The binder, a nanobody, covers a surface of interleukin-1 built mostly from strands and loops, with one helical tyrosine. Part of that surface is hydrophobic, while the loops offer lysines, glutamates and exposed backbone.

Target sequence: SYLTVTVTIMPCKYPESLEKGKGVPIYLGIKQPEMCLYCEDIGGKPTLQLKNQKILDLYNHAEPVKPFLFYHETTGRTSTFESVAFPGWFIASSETNQPIFLTSELGNVYNTAFQLDFKV

Starting nanobody: EVQLLESGGGEVQPGGSLRLSCAASGFTSSLAYMSWYRQAPGKQREWVSIIFPYGSTDYAESVKGRFTISRDNAKNTLYLQMSSLRAEDTAVYYCARSNYGGGYRSEGGFDYWGQGTLVTVKP

Structure prediction before any mutation:
Amino acid sequence: SYLTVTVTIMPCKYPESLEKGKGVPIYLGIKQPEMCLYCEDIGGKPTLQLKNQKILDLYNHAEPVKPFLFYHETTGRTSTFESVAFPGWFIASSETNQPIFLTSELGNVYNTAFQLDFKV
Amino acid sequence: EVQLLESGGGEVQPGGSLRLSCAASGFTSSLAYMSWYRQAPGKQREWVSIIFPYGSTDYAESVKGRFTISRDNAKNTLYLQMSSLRAEDTAVYYCARSNYGGGYRSEGGFDYWGQGTLVTVKP
Repeated sequence: SYLTVTVTIMPCKYPESLEKGKGVPIYLGIKQPEMCLYCEDIGGKPTLQLKNQKILDLYNHAEPVKPFLFYHETTGRTSTFESVAFPGWFIASSETNQPIFLTSELGNVYNTAFQLDFKV
Repeated sequence: EVQLLESGGGEVQPGGSLRLSCAASGFTSSLAYMSWYRQAPGKQREWVSIIFPYGSTDYAESVKGRFTISRDNAKNTLYLQMSSLRAEDTAVYYCARSNYGGGYRSEGGFDYWGQGTLVTVKP
């Protein structure tokens, strides 16, 4: 692939109403095109989407925008990202070159543990 | 065990500067919500500034442009650089931490507090 996608992370500034002990609530975005990861119920199933949405607008919003939030939890050198809107559902990848998605099935066919490299 | 130890307080003339430090242990401060609060005599404790996970910051209106919060991840230390100090800045300054924030909207969101360091701005 010749296309490079930069993932942007911004914390929720108002986490008082969110669950404690599940990691840092964060918004996740991409830069080109400028979009954010977003969770919604499609056909009765929590589904990961990309939405035309500036991450800075979510960050500056006066209340948590839960469909766009994920709990970022670290374990050793790896990170997980659980949907705030859909507890128990995590960002996952498959072993093939397929889009990322949400899963409630942990620790088997799908990878929910990611390594983050922070760029300056 | 989480511990927070403030230092750097003292007496200063109006218009002067001080830098407060908060030495942190027992957690990784770069992934925590960390705030400075202050309490003047006879008043309720009030929020001053926050540094969020991943490094963005915010300030109370009364201190914007005069105070700067920062964090040295290598030293696990939070700082508050105060300049253009005024009499109303006189207070005990507290460092506070939460993994889940809430600071400037609710003190209840912060689960660990330091013992405080006194800043006195002479009249």

Numbering runs sequentially along each chain and follows no antibody scheme. All structures and outcomes here are computed predictions, untested by experiment.

At the outset, CDR2 covers the hydrophobic patch around target I9, P11, V24 and I26 and reaches target Y59. In CDR1, Y33 hydrogen-bonds to the backbone of target C12 and rests on target P15. CDR3 meets the target loops at Y14, K20 and E63. This design is the first running best.

## Mutant 1: S56->F

Grafting S56->F onto the running best loosens its predicted grip. Binder S56 lies against target Y59 and hydrogen-bonds to it, whereas the mutant has no reliable pose. Losing that bond with nothing to compensate may be the cost.

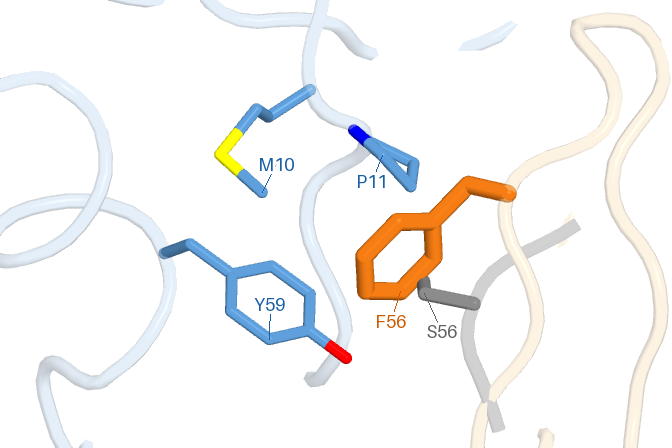
S56->F beside target M10, P11 and Y59, with the old side chain gray, the new one orange and target residues blue. In every panel, a dashed line is a polar contact in that particular model; the text follows the consensus of the predictions, so the two can differ.

## Mutant 2: F52->P, Y100->A

Modelling F52->P with Y100->A suggests much poorer binding. Two binder rings go: F52 from target P11 and K13, and Y100 from target K20 and G21. No convincing complex emerges, and either substitution could be responsible.

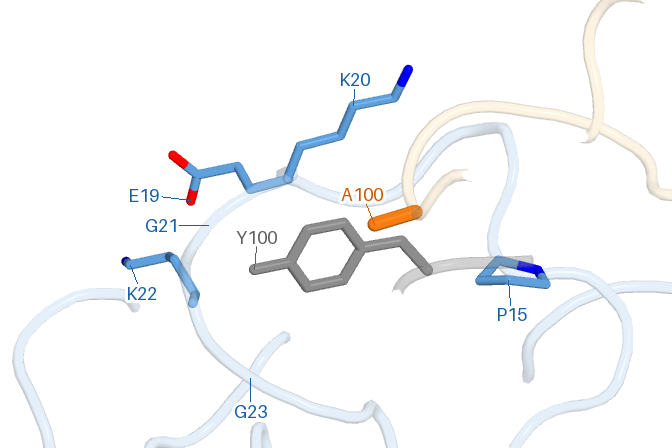
Y100->A laid onto the earlier pose, near target K20 and G21.

## Mutant 3: Y54->F, Y100->G, R105->G

With Y54->F, Y100->G and R105->G, the binder is predicted to hold far less tightly. Binder Y54 loses the hydroxyl that can bond to target H72. The glycines remove side chains that engage target Y14, K20, G21, A62 and E63, and may also slacken CDR3. The pose is uncertain, and these effects cannot be separated.

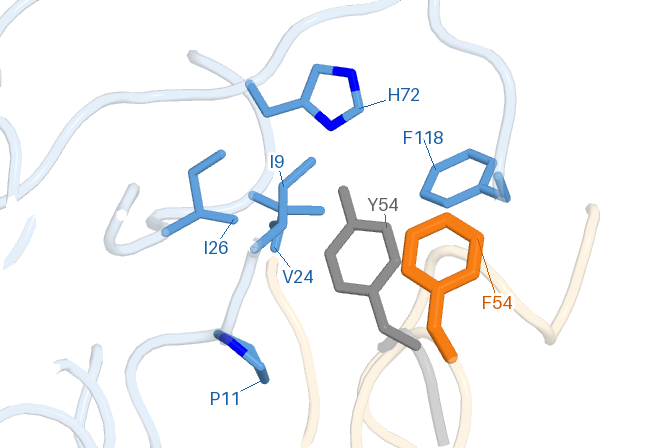
Y54->F on the earlier pose, among target I9, I26, H72 and F118.

## Mutant 4: P53->F

Introducing P53->F greatly weakens the modelled grip. Binder P53 fits against target P11 and V24, and the mutant cannot be placed with confidence. Phenylalanine is hydrophobic too, so the likely problem is its bulk, or the loss of proline's constraint on the loop.

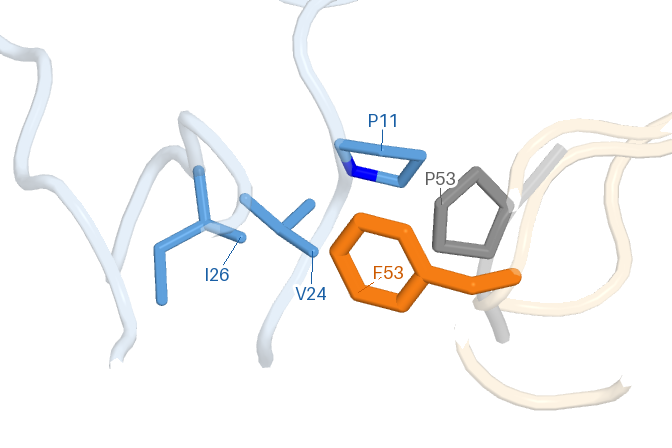
P53->F overlaid on the earlier pose, with target P11, V24 and I26.

## Mutant 5: F52->Q

The calculation for F52->Q points to poorer binding. Binder F52 covers target P11 and K13, and with glutamine the docking becomes doubtful. A polar amide probably makes an inferior partner for a proline ring and the aliphatic stem of a lysine.

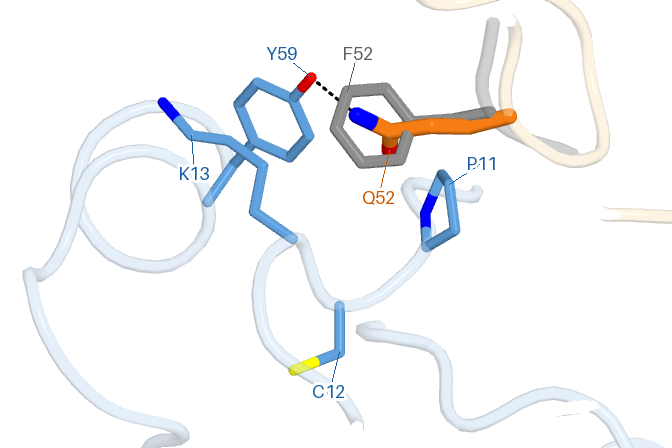
F52->Q beside target P11, C12, K13 and Y59.

## Mutant 6: P53->D, G102->D, Y104->F

Carrying P53->D, G102->D and Y104->F, the binder is expected to bind much less tightly. In the old pose, one carboxylate would face hydrophobic target P11 and V24, and the other would approach target E16. Binder Y104 also gives up its hydrogen bond to target Y14. Each is a plausible penalty, but there is no dependable structure to inspect.

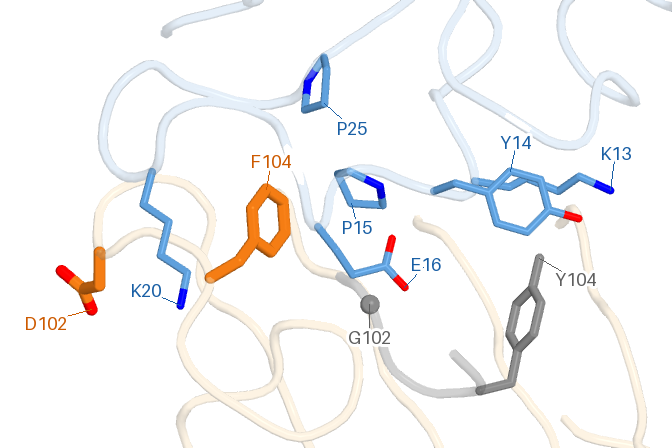
Y104->F and G102->D on the earlier pose, near target Y14, P15 and E16.

## Mutant 7: Y54->V

Putting Y54->V into the running best sharply loosens its computed hold. Binder Y54 spans target I9, I26, H72 and F118, with a hydrogen bond to the histidine. The mutant finds no settled pose, presumably because valine can neither reach across this patch nor supply that bond.

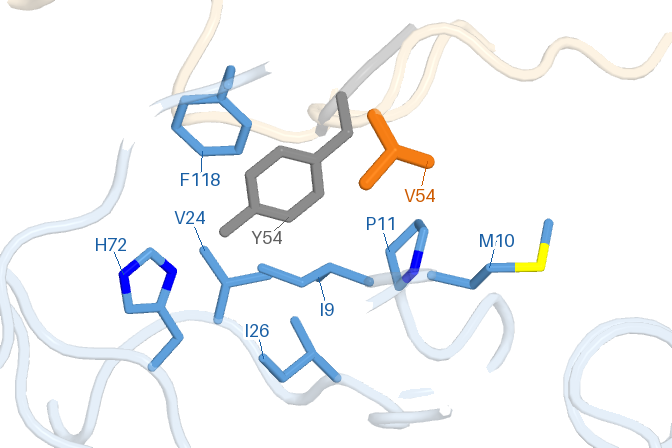
Y54->V laid onto the earlier pose, among target I9, I26, H72 and F118.

## Mutant 8: Y54->F, Y100->R, Y104->W

Modelling Y54->F, Y100->R and Y104->W together suggests far poorer binding. The bond to target H72 is again forfeited, arginine would bring positive charge near target K20, and a larger ring must fit beside target Y14. The placement is unreliable, and no single cause can be assigned.

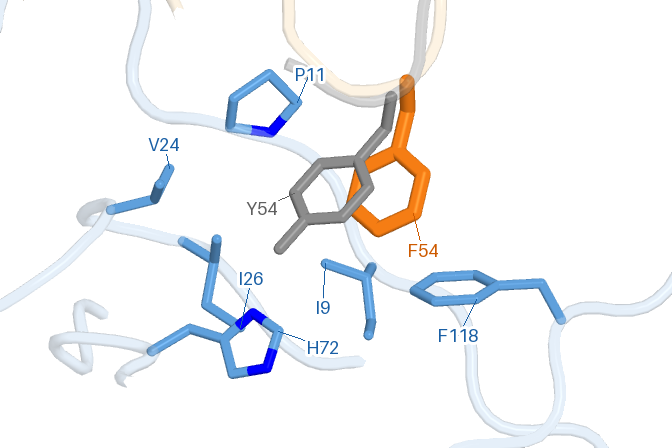
Y54->F overlaid on the earlier pose, facing target I26, H72 and F118.

## Mutant 9: Y104->V, S106->N

With Y104->V and S106->N, the binder is predicted to bind more tightly, and both substitutions enter the running best. Binder Y104 packs against and hydrogen-bonds to target Y14, while valine only grazes target K13, P15 and E16. Binder residue 106 makes no consistent contact before or after. The contacts do not explain this gain.

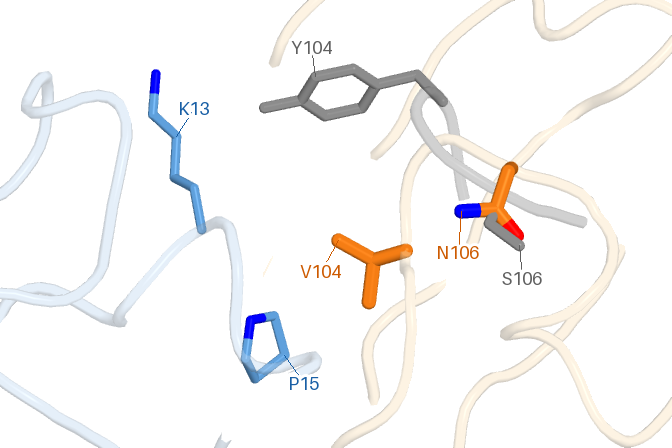
Y104->V and S106->N with target K13 and P15, the old binder laid onto the new pose.

## Mutant 10: S56->F, D58->E, Y100->D

Grafting on S56->F, D58->E and Y100->D improves the predicted grip, and all three are carried forward. Binder F56 trades serine's hydrogen bond for packing across target M10, P11 and Y59. Where binder D58 scarcely reaches target K13, the longer E58 forms a salt bridge with it and hydrogen-bonds to target Y59.

Binder Y100 by now only brushes target K20, but D100 lies against it and bonds to the backbone of target G21. Elsewhere, binder V104 gains a main-chain hydrogen bond with target K13, and target K20 picks up the binder's G109 backbone and a salt bridge to D111. Binder Y54 loses contact with target P11.

S56->F alone is unfavorable in the starting design, so context matters. Perhaps E58 takes over the bond to target Y59 and frees position 56 for a ring, though no mutant isolates this.

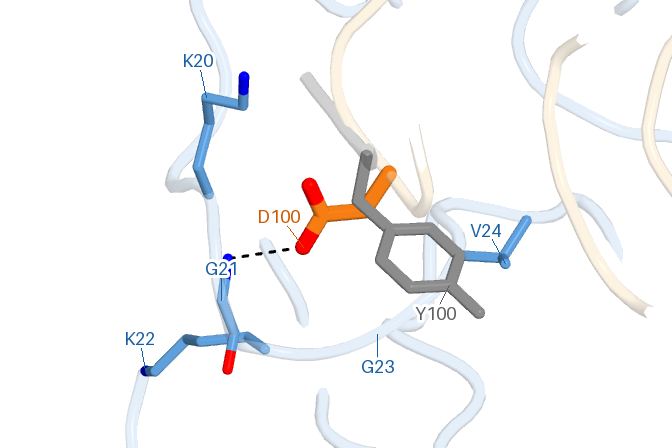
Y100->D beside target K20, G21, K22, G23 and V24.

## Mutant 11: F52->L

The calculation for F52->L suggests better binding, making this the running best. Leucine keeps the contacts with target P11 and K13. Binder P53 and Y54 now settle against target P11, and binder V104 against target K13. A smaller side chain that stays hydrophobic may let its neighbors sit closer.

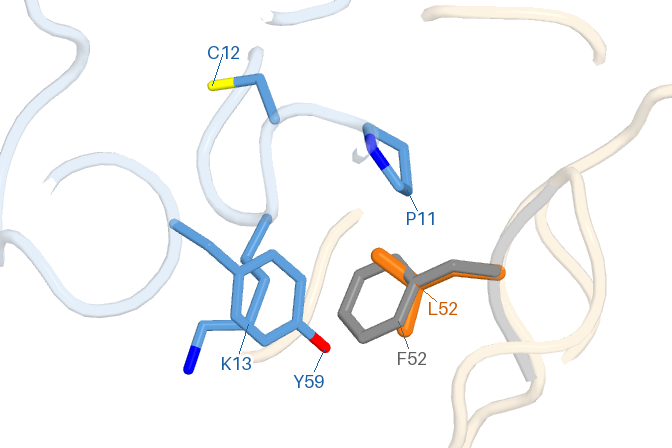
F52->L with target P11, C12, K13 and Y59.

## Mutant 12: R105->Y

With R105->Y, the binder is expected to hold far less tightly. Binder R105 lies along target Y14, bonds to the backbone of target A62, and at this stage pairs with target E16. The mutant yields no trustworthy pose. Tyrosine can pack but cannot form a salt bridge, so arginine's charge and reach probably matter.

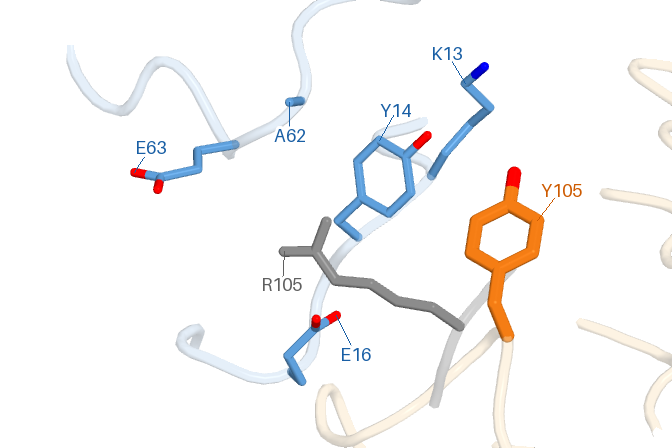
R105->Y on the earlier pose, near target Y14, E16, A62 and E63.

## Mutant 13: D100->S, G101->P, G103->E

Adding D100->S, G101->P and G103->E loosens the modelled grip. Serine still touches target K20 but drops the bond to target G21. Proline adds packing against target P15, K20 and P25, while glutamate only skims target E16. Binder Y54 and V104 gain some packing, yet V104 loses its hold on target K13, backbone bond included, and binder P53 leaves target P11. The new packing apparently fails to repay these losses.

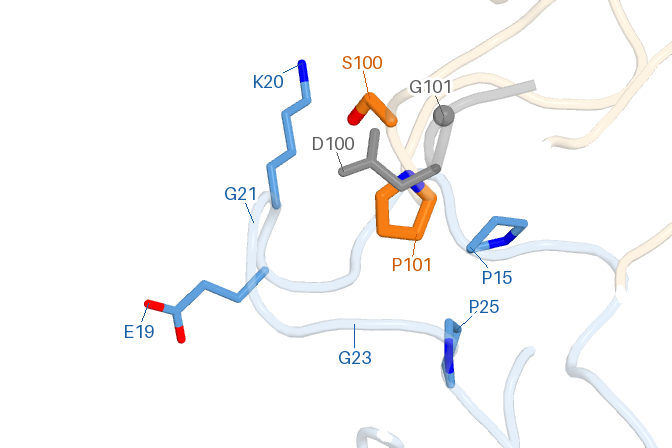
D100->S and G101->P near target P15, K20, G21 and P25, the old binder laid onto the new pose.

## Mutant 14: L52->Y, G109->E

Modelling L52->Y with G109->E indicates much poorer binding. Tyrosine still meets target P11 and K13. Glutamate swaps a backbone bond to target K20 for a salt bridge, but also presses against like-charged target E16. Binder V104 loses its backbone bond to target K13 and its packing on target K13 and Y14. Extra bulk at either site might displace it.

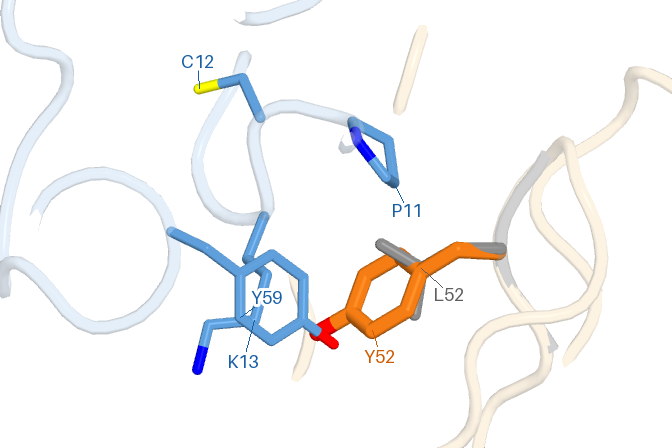
L52->Y beside target P11, C12, K13 and Y59.

## Mutant 15: E58->M

With E58->M, the binder is predicted to bind far less tightly. Methionine offers similar length, but neither the salt bridge to target K13 nor an equivalent hydrogen bond to target Y59, and the pose becomes uncertain. This argues that the carboxylate itself is important.

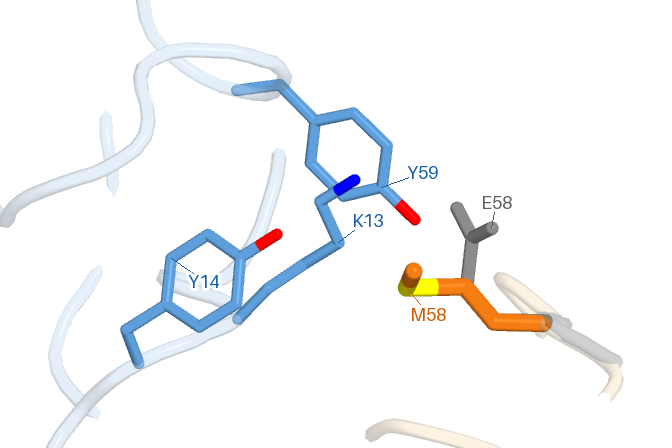
E58->M overlaid on the earlier pose, with target K13, Y14 and Y59.

## Mutant 16: Y33->L, S98->P, G103->Y

Grafting on Y33->L, S98->P and G103->Y greatly weakens the computed grip. Leucine cannot reproduce binder Y33's bond to the backbone of target C12. Binder S98 and G103 make only glancing contacts, but proline and tyrosine there could reshape CDR3. Without a credible pose, the cause stays open.

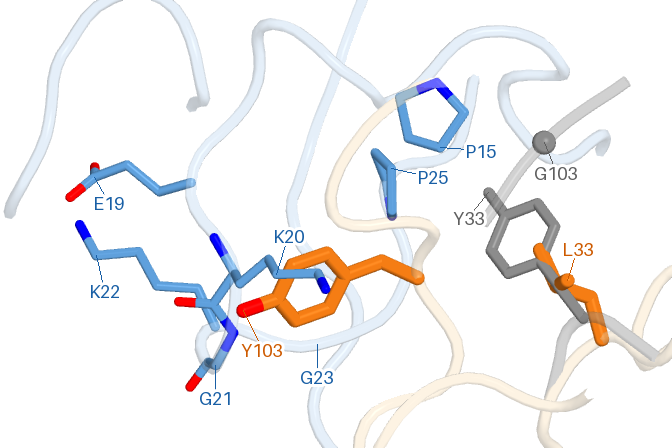
G103->Y and Y33->L on the earlier pose, near target P15, K20 and P25.

## What the target wants

The best design overall is mutant 11, predicted to bind far better than the start, with a confidently modelled interface. It carries F52->L, S56->F, D58->E, Y100->D, Y104->V and S106->N.

Final sequence: EVQLLESGGGEVQPGGSLRLSCAASGFTSSLAYMSWYRQAPGKQREWVSIILPYGFTEYAESVKGRFTISRDNAKNTLYLQMSSLRAEDTAVYYCARSNDGGGVRNEGGFDYWGQGTLVTVKP

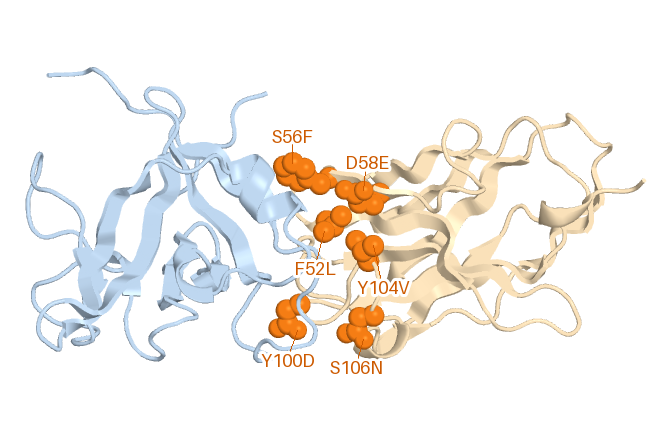
The final complex, with the target pale blue, the binder pale orange and side chains that differ from the start as orange spheres.

The predictions favor a closely fitted hydrophobic CDR2 around target P11: leucine at 52, proline at 53, and tyrosine at 54 reaching target H72 and F118. Beside these they favor glutamate at 58, linking target K13 and Y59, and in that company they accept phenylalanine at 56.

Over the target loops, the preferred contacts are more polar. Binder R105 pairs with target E16, binder D100, G109 and D111 gather around target K20, and binder Y33 and V104 bond to the target backbone at C12 and K13. Of these, only the arginine is tested by a single substitution.

The models disfavor a polar amide at binder position 52, bulk at 53, a short side chain at 54, and loss of charge at 58 or 105. Added contacts also seem a poor bargain when they come with the loss of the backbone bond between binder V104 and target K13.